A tryptophan lies among the strands of the binding site on this target, a DUF6984 family protein from Burkholderiaceae, with glutamates and hydrophobic side chains nearby. All structures and outcomes described here are computed, and none has been measured.

Target sequence: MKFKLQGICMINDKWAVRDNEIELIRALLNHAFPGDDAFSIQVDQMEMMLSFNHDDTILKIGFGSSYQQFRNQVIRPKLSGSIEASGIDSDGGVVNVILWITDGEIKELEFLRPDSKPVQRQPRAGDLTDFQRAI

Starting minibinder, 87 residues: MSVRYQFFRRLGKRFGQVLREQGLFLLSKEEFFELFKAFVDNFKKEAGGDYDFIEPIDDPNDPIVQEIFANLQAVFADEIAAAKAAQ

Predicted structure:
């Protein structure tokens, strides 16, 4: 049996950012950086999610066409890391929700289970607990 | 808790998904490290530089790798037992 690197950027899909995704990202940012103007600008400029895997659990954030006029206000060198919380899957299992940040820019929203089982559904922002930051 | 530790901890869970999908439950520690390192390298490449600031793990005895291996051994305990019984 030969090892395959499945689930890593095999099929790109994209969609207009959904309300649940906005609420998740806002909840994570408000916990780690309450009232931060640079993150508020970025949230307002999110327009698309680009899925990097077949189960849509690695989502790159796509900004609107006018974002570049704000970019100098939001870049903060070396402000890189993650913010995460725990949510609940449809089967009651735990789903980690992780926002990745590089140089002060939000980059990626990720969903994954600690038991390495497939994620069935994005958790709701209202169900998030156990907030942690590594940034 | 460092961003480096969190990055590898989450990739351990992702790597576990791939191992489960492919039925690879009986990897040696050496095989595990070689495949995990390749998985991480490919993930970083696919991410277009967003995670290049994370220093790699080059030592198979790194405590982070040992922790990920142990956690997946625990998560896959039943699958490992079944795979050994089928040998």
């Amino acid at each position: 049996m030969k090892f395959k690197l499945q689930g890593i950027c095999m099929i790109n899909d994209k969609w207009a950012v959904r309300d649940n995704e906005i609420e998740l990202i806002r909840a994570l940012l408000n916990h780690a950086f309450p009232g931060d103007d640079a993150f508020s600008i970025q949230v307002d400029q999110m327009e698309m999610m680009l899925s990097f895997n077949h189960d849509d659990t690695i989502l790159k954030i796509g900004f609107g066409s006018s974002y570049q006029q704000f970019r100098n206000q939001v870049i903060r060198p070396k402000l890189s890391g993650s913010i995460e919380a725990s949510g609940i899957d449809s089967d009651g299992g735990v789903v980690n929700v992780i926002l990745w940040i590089t140089d002060g820019e939000i980059k990626e929203l990720e969903f994954l289970r600690p038991d390495s089982k497939p994620v069935q559904r994005q958790p709701r922002a209202g169900d998030l607990t156990d907030f942690q930051r590594a940034i | 808790m460092s961003v480096r530790y969190q990055f590898f901890r989450r990739l351990g869970k992702r790597f576990g998904q791939v191992l489960r999908e492919q039925g690879l439950f009986l990897l040696s520690k050496e095989e595990f490290f070689e495949l995990f390192k390749a998985f991480v390298d490919n993930f970083k490449k696919e991410a277009g530089g967003d995670y290049d600031f994370i220093e790699p793990i080059d030592d198979p005895n790194d405590p982070i790798v040992q922790e990920i291996f142990a956690n997946l051994q625990a998560v896959f305990a039943d699958e490992i037992a079944a795979a050994k019984a089928a040998q």

The binder's first helix sets Phe7 and Arg10 against that tryptophan, Trp100, while Arg9, Arg10 and Arg14 pair with target glutamates. Its second helix covers target Phe3, Leu5 and Ile8. Each candidate alters the working design, the best binder so far.

## Positions 50 and 51

Asp50Gln + Tyr51Leu comes out behind in the prediction. This binder loop gives up salt bridges to target Lys60 and Lys107, a hydrogen bond to Glu108 and packing against Trp100. Both replacements touch target Ser80, apparently a poor exchange.

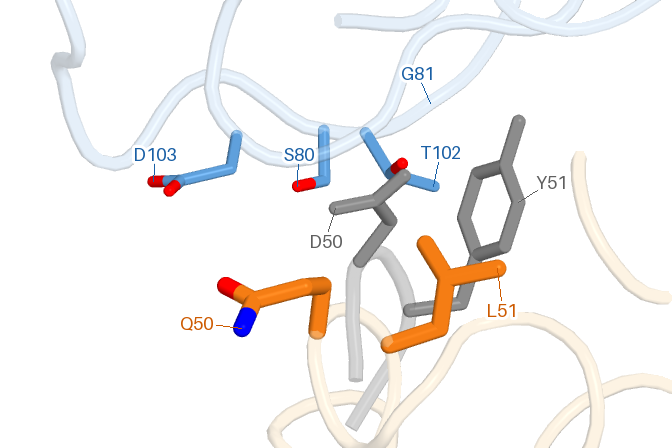
Asp50Gln + Tyr51Leu near target Ser80, Thr102 and Asp103 (blue), with old side chains gray, new ones orange and the old binder overlaid on the new pose. These views use one predicted model apiece and draw its polar contacts as dashes; the discussion ignores those that don't recur across predictions.

## Positions 42 and 47

With Asn42Asp + Ala47Ser, predicted affinity rises, and both substitutions are kept. These second-helix positions still rest against target Leu5 and graze Lys60, respectively, so the contacts leave the gain unexplained.

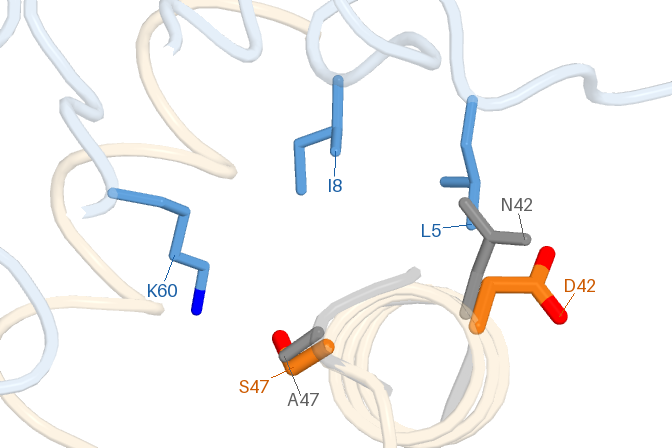
Asn42Asp + Ala47Ser beside target Leu5, Ile8 and Lys60.

## Positions 2 and 53

Ser2Ile + Phe53His falls far behind in the prediction. Ile2 packs against target Ala134, but His53 loses phenylalanine's contacts with target Ser80 and Thr102, and binder Asp50 releases target Thr102 and Lys107. The more polar ring may unsettle this loop.

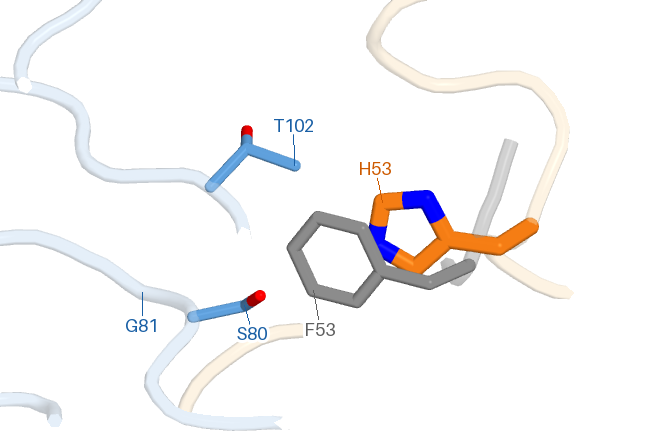
Phe53His near target Ser80 and Thr102.

## Positions 14 and 35

Predicted affinity falls with Arg14Glu + Leu35Gly. Arginine forms a salt bridge with target Glu110 and hydrogen bonds to the Thr57 and Phe111 backbones; glutamate cannot fill those roles and bonds to target Asn53 instead. Gly35 also surrenders packing against target Phe3, so either change could be responsible.

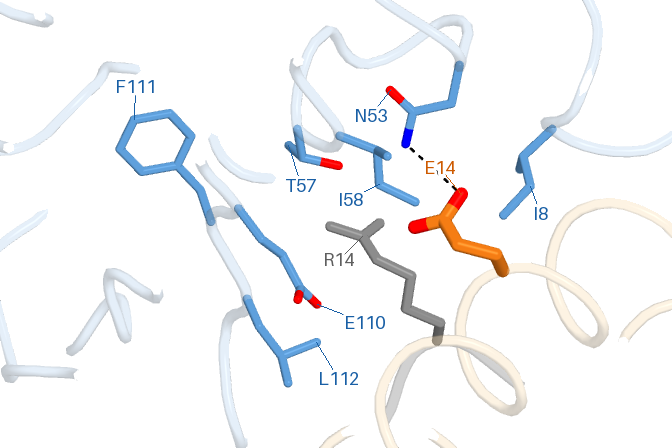
Arg14Glu among target Asn53, Thr57, Glu110 and Phe111.

## Positions 38 and 53

Ala38Lys + Phe53His trails the working design in the prediction. Position 38 loses a marginal contact with target Leu5, and His53 again leaves target Ser80 and Thr102. The repetition casts suspicion on histidine without isolating it.

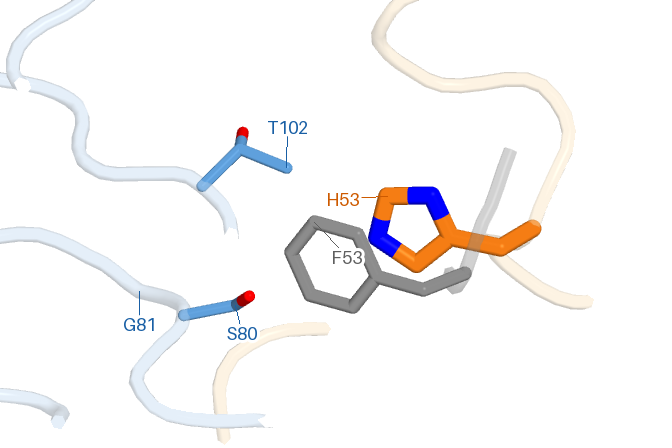
Phe53His beside target Ser80, Gly81 and Thr102.

## Positions 25 and 46

Phe25Tyr + Glu46Leu comes out ahead in the prediction and becomes the working design. Loop position 25 has no lasting target contact in either form. On the second helix, Glu46 only brushes target Phe52, whereas leucine packs against target Ile8, plausibly extending the hydrophobic interface.

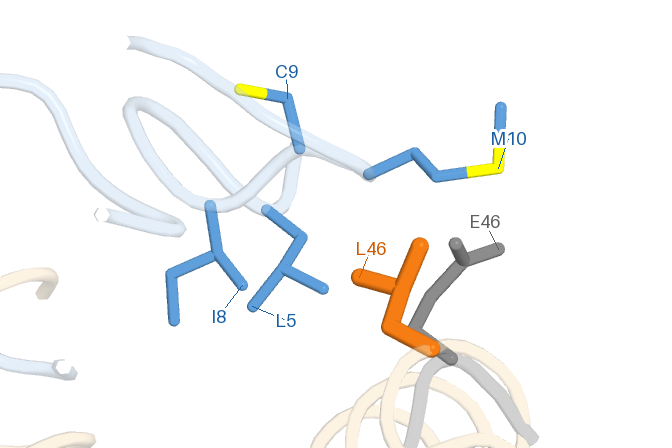
Glu46Leu near target Leu5, Ile8 and Cys9.

## Positions 13 and 51

For Lys13Thr + Tyr51Met, predicted affinity falls. Packing against target Leu112, Pro114 and Trp100 survives, but the shorter threonine loses the hydrogen bond to target Asn96, and methionine lacks the hydroxyl that bonds to target Glu108. These polar losses may account for the decline.

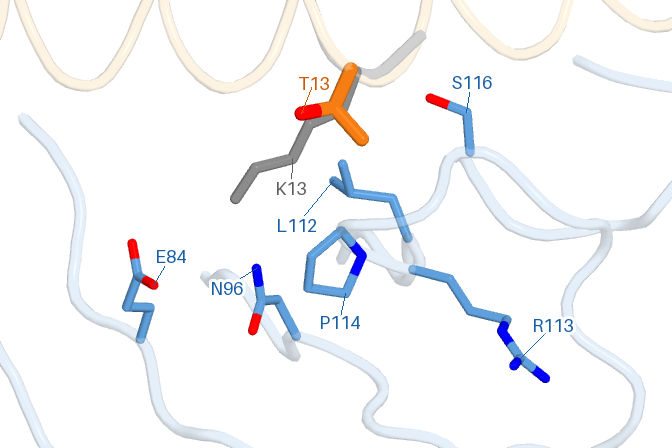
Lys13Thr near target Asn96, Leu112 and Pro114.

## Positions 24 and 43

The prediction puts Leu24Ile + Phe43Val behind. Loop residue 24 keeps target Phe3 but loses target Met1. Phe43 lightly touches target Leu5, Ile8, Ile58 and Glu108, while valine only grazes Ile8, perhaps leaving space beneath the second helix.

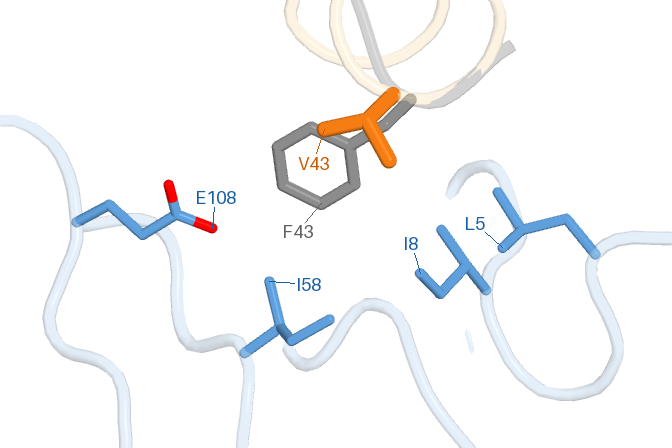
Phe43Val among target Leu5, Ile8, Ile58 and Glu108.

## Positions 13 and 22

Lys13Tyr + Gln22Lys raises predicted affinity, and both substitutions carry forward. Tyr13 forgoes the hydrogen bond to target Asn96 but lies along Leu112, Arg113 and Pro114, a surface that may suit a broad ring. Lys22 trades a hydrogen bond to the target Lys4 backbone for packing against Phe3. Either could supply the gain.

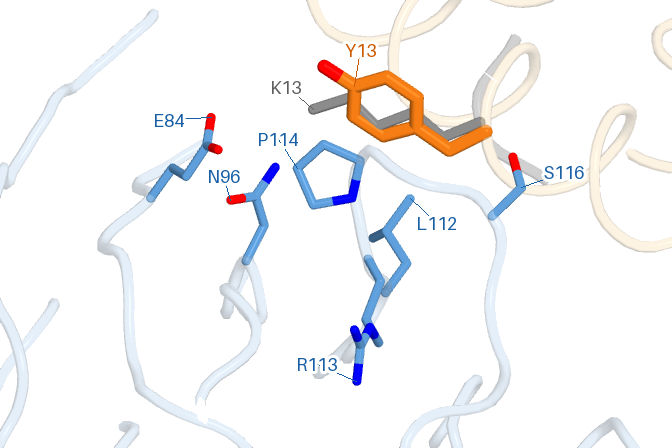
Lys13Tyr against target Leu112, Arg113 and Pro114.

## Positions 9 and 10

Predicted affinity falls sharply with Arg9Gln + Arg10Asp, and the binder can no longer be placed reliably. In the working design, Arg9 pairs with target Glu84, and Arg10 with target Glu108 and Glu110. Removing both positive charges and adding a negative one probably makes this acidic surface repulsive.

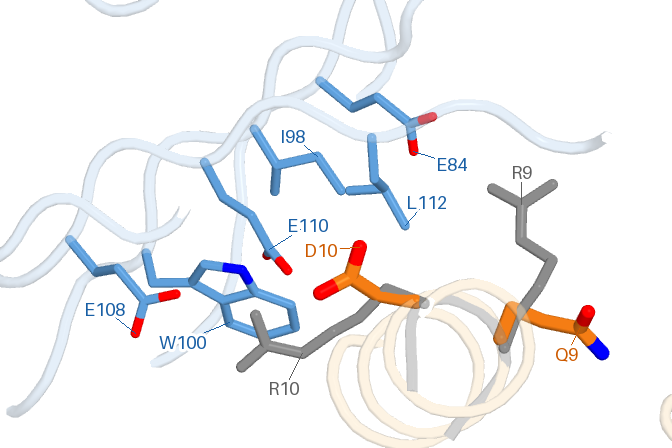
Arg9Gln + Arg10Asp overlaid on the earlier design's pose, near target Glu84, Trp100, Glu108 and Glu110.

## Positions 53 and 72

Phe53Tyr + Leu72Lys finishes about level in the prediction and is not kept. Tyrosine preserves the contact with target Ser80. On the third helix, Lys72 adds hydrogen bonds to target Pro114 and Ser116, possibly offset by contacts lost at binder Gln6 and Arg10.

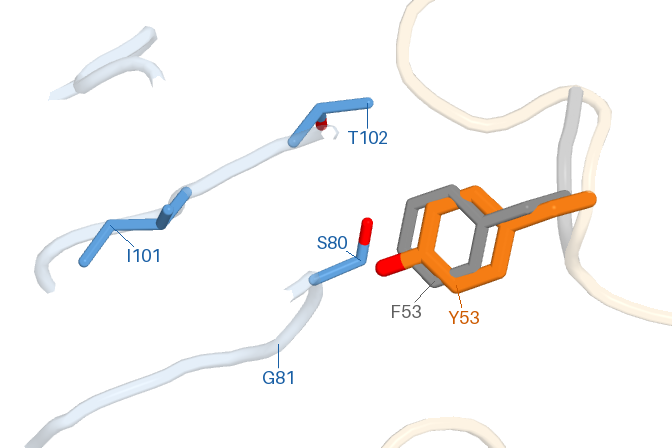
Phe53Tyr beside target Ser80 and Thr102.

## Positions 9 and 50

Arg9Lys + Asp50Trp lowers predicted affinity. Lysine retains the charge yet loses the salt bridge to target Glu84, suggesting that arginine's reach matters. Trp50 lies against target Lys60 and Lys107 but cannot reproduce aspartate's charge pairing with Lys107.

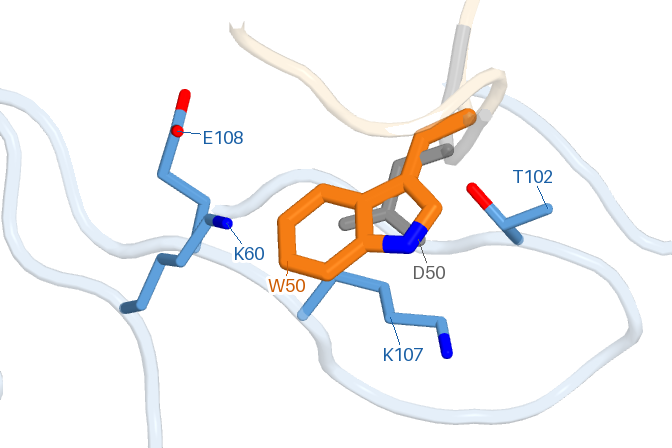
Asp50Trp near target Lys60 and Lys107.

## Positions 6 and 10

Gln6Asn + Arg10Tyr comes out far behind in the prediction, with no trustworthy bound arrangement. Gln6 otherwise bonds to target Glu84 and touches Trp100. Tyrosine could offer packing but not Arg10's salt bridges, which again points to a need for positive charge there.

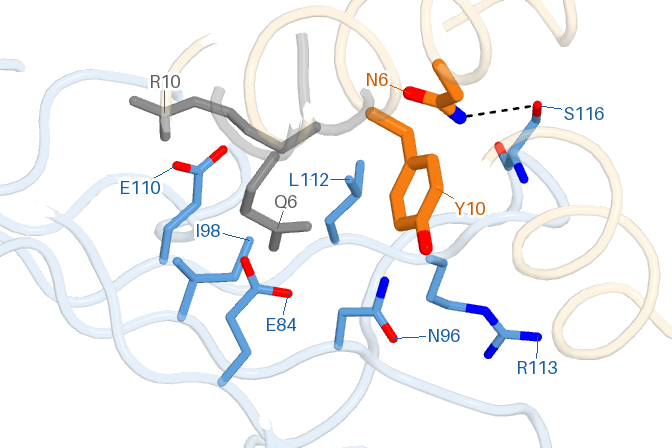
Gln6Asn + Arg10Tyr near target Glu84, Ile98 and Glu110.

## Positions 1 and 17

Predicted affinity hardly moves with Met1Gln + Gln17His, so the working design stands. The binder's first residue remains peripheral, while position 17 shifts from target Ser116 to Pro118. Binder Gln6 loses its contacts without evident cost.

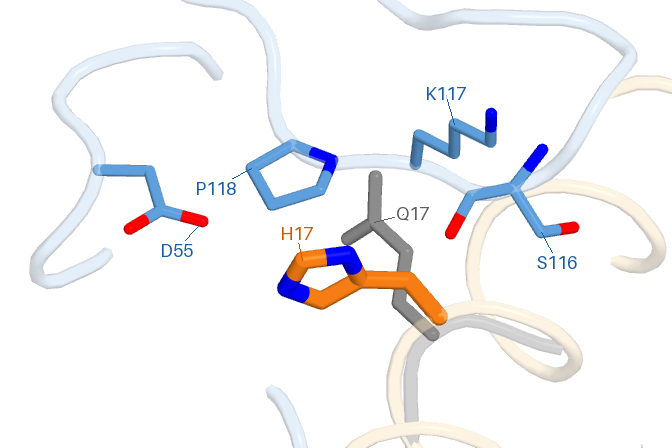
Gln17His near target Ser116 and Pro118.

## Positions 39 and 53

Phe39Tyr + Phe53Ile roughly ties in the prediction and is set aside. Tyr39 keeps target Ile8 but loses Leu5. Ile53 holds target Ser80 and reaches Trp100 as several first-helix residues leave it, so position 53 seems not to require a ring.

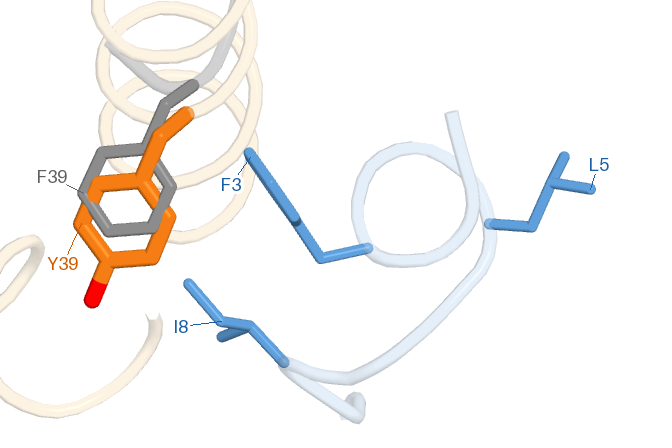
Phe39Tyr beside target Phe3, Leu5 and Ile8.

## Positions 1 and 12

With Met1Ser + Gly12Asn, predicted affinity falls steeply. Position 1 loses faint contacts with the target's C-terminus, position 12 still skims target Ser116, and binder Phe39 leaves target Ile8. These modest changes hardly explain the drop; the binder's own fold may need glycine at 12.

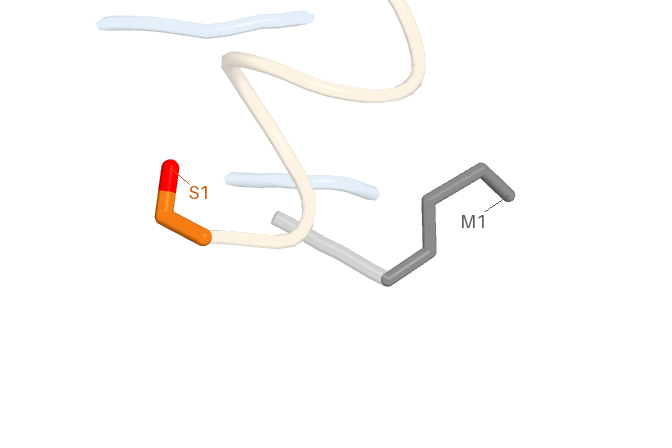
Met1Ser, with the old binder overlaid on the new pose and no target residue close enough to draw.

## Positions 14 and 46

Arg14Glu + Leu46Lys ends up behind in the prediction. Glu14 loses arginine's hydrogen bonds and puts a negative charge near target Glu110, while Lys46 moves from target Ile8 to Cys9. Both charge mismatch and poorer hydrophobic packing may contribute.

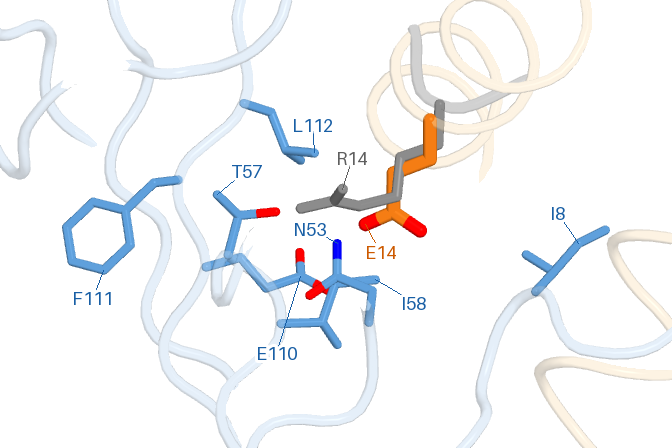
Arg14Glu near target Thr57, Ile58 and Glu110.

## Positions 22 and 39

Lys22Leu + Phe39Tyr leaves predicted affinity essentially unchanged and is not adopted. Leucine meets target Phe3 as lysine does, suggesting that position 22 contributes through its hydrocarbon portion. Tyr39 loses target Leu5 and only brushes Ile8.

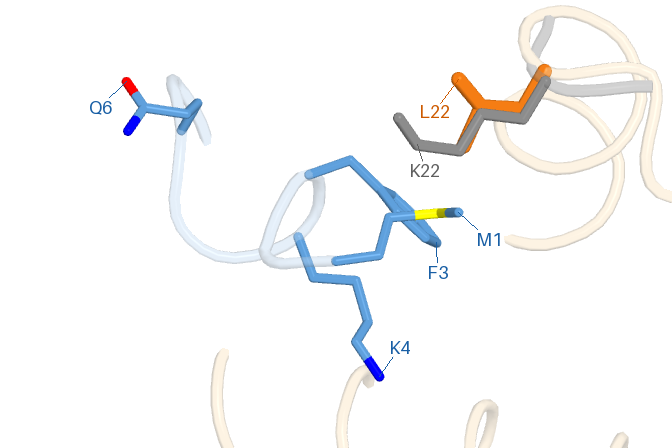
Lys22Leu beside target Phe3 and Lys4.

## Positions 12 and 20

The prediction places Gly12Tyr + Arg20Glu far behind. Neither new residue holds a target contact, Arg20's hydrogen bond to the target Asp115 backbone disappears, and binder Tyr13 loses its backbone bond to target Ser116. Crowding at position 12 is again plausible, though the charge reversal could also be responsible.

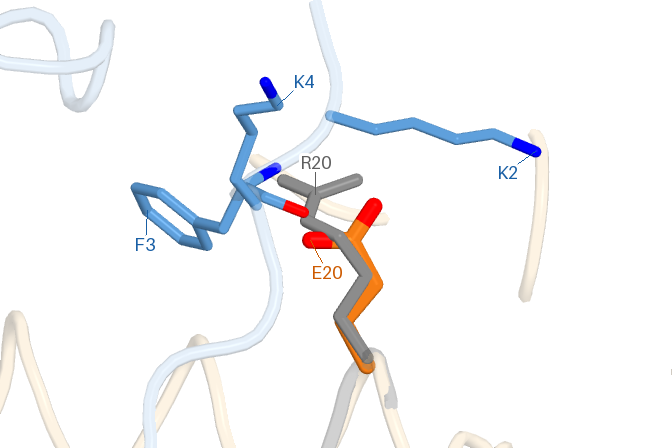
Arg20Glu near target Lys2, Phe3 and Lys4, with the old binder overlaid on the new pose.

## The resulting design

The best design carries Lys13Tyr + Gln22Lys + Phe25Tyr + Asn42Asp + Glu46Leu + Ala47Ser. It comes out far ahead of the start in the prediction, with a confidently modelled interface.

Final sequence: MSVRYQFFRRLGYRFGQVLREKGLYLLSKEEFFELFKAFVDDFKKLSGGDYDFIEPIDDPNDPIVQEIFANLQAVFADEIAAAKAAQ

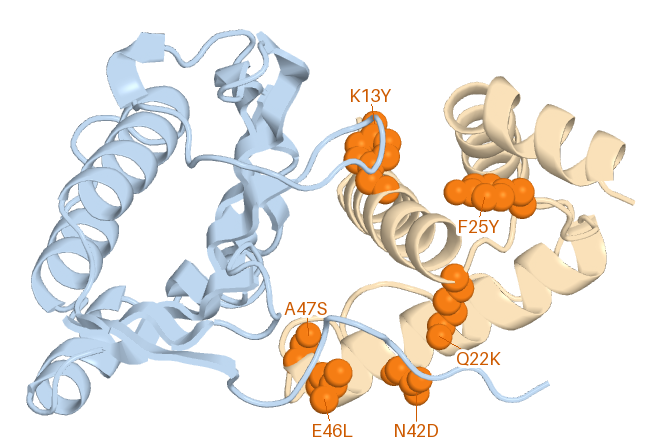
The final complex, with the target pale blue, the binder pale orange and substituted side chains as orange spheres.

The predictions favor a helix that presents arginines to the target's acidic strands: Arg9 to Glu84, Arg10 to Glu108 and Glu110 beside Trp100, and Arg14 to Glu110 and the nearby backbone. Around this core they favor packing, with binder Phe7 on target Trp100, Tyr13 along target Leu112 to Pro114, a long or hydrophobic side chain at 22 against target Phe3, and Phe43 and Leu46 against target Ile8. In the binder loop, they favor Asp50 for target Lys107, Tyr51 for target Trp100 and Glu108, and phenylalanine, tyrosine or isoleucine at 53.

Because substitutions come in pairs, each individual preference remains an inference. The recurring predicted penalties argue against replacing binder Arg10, reversing the charge at 14, enlarging Gly12 or placing histidine at 53.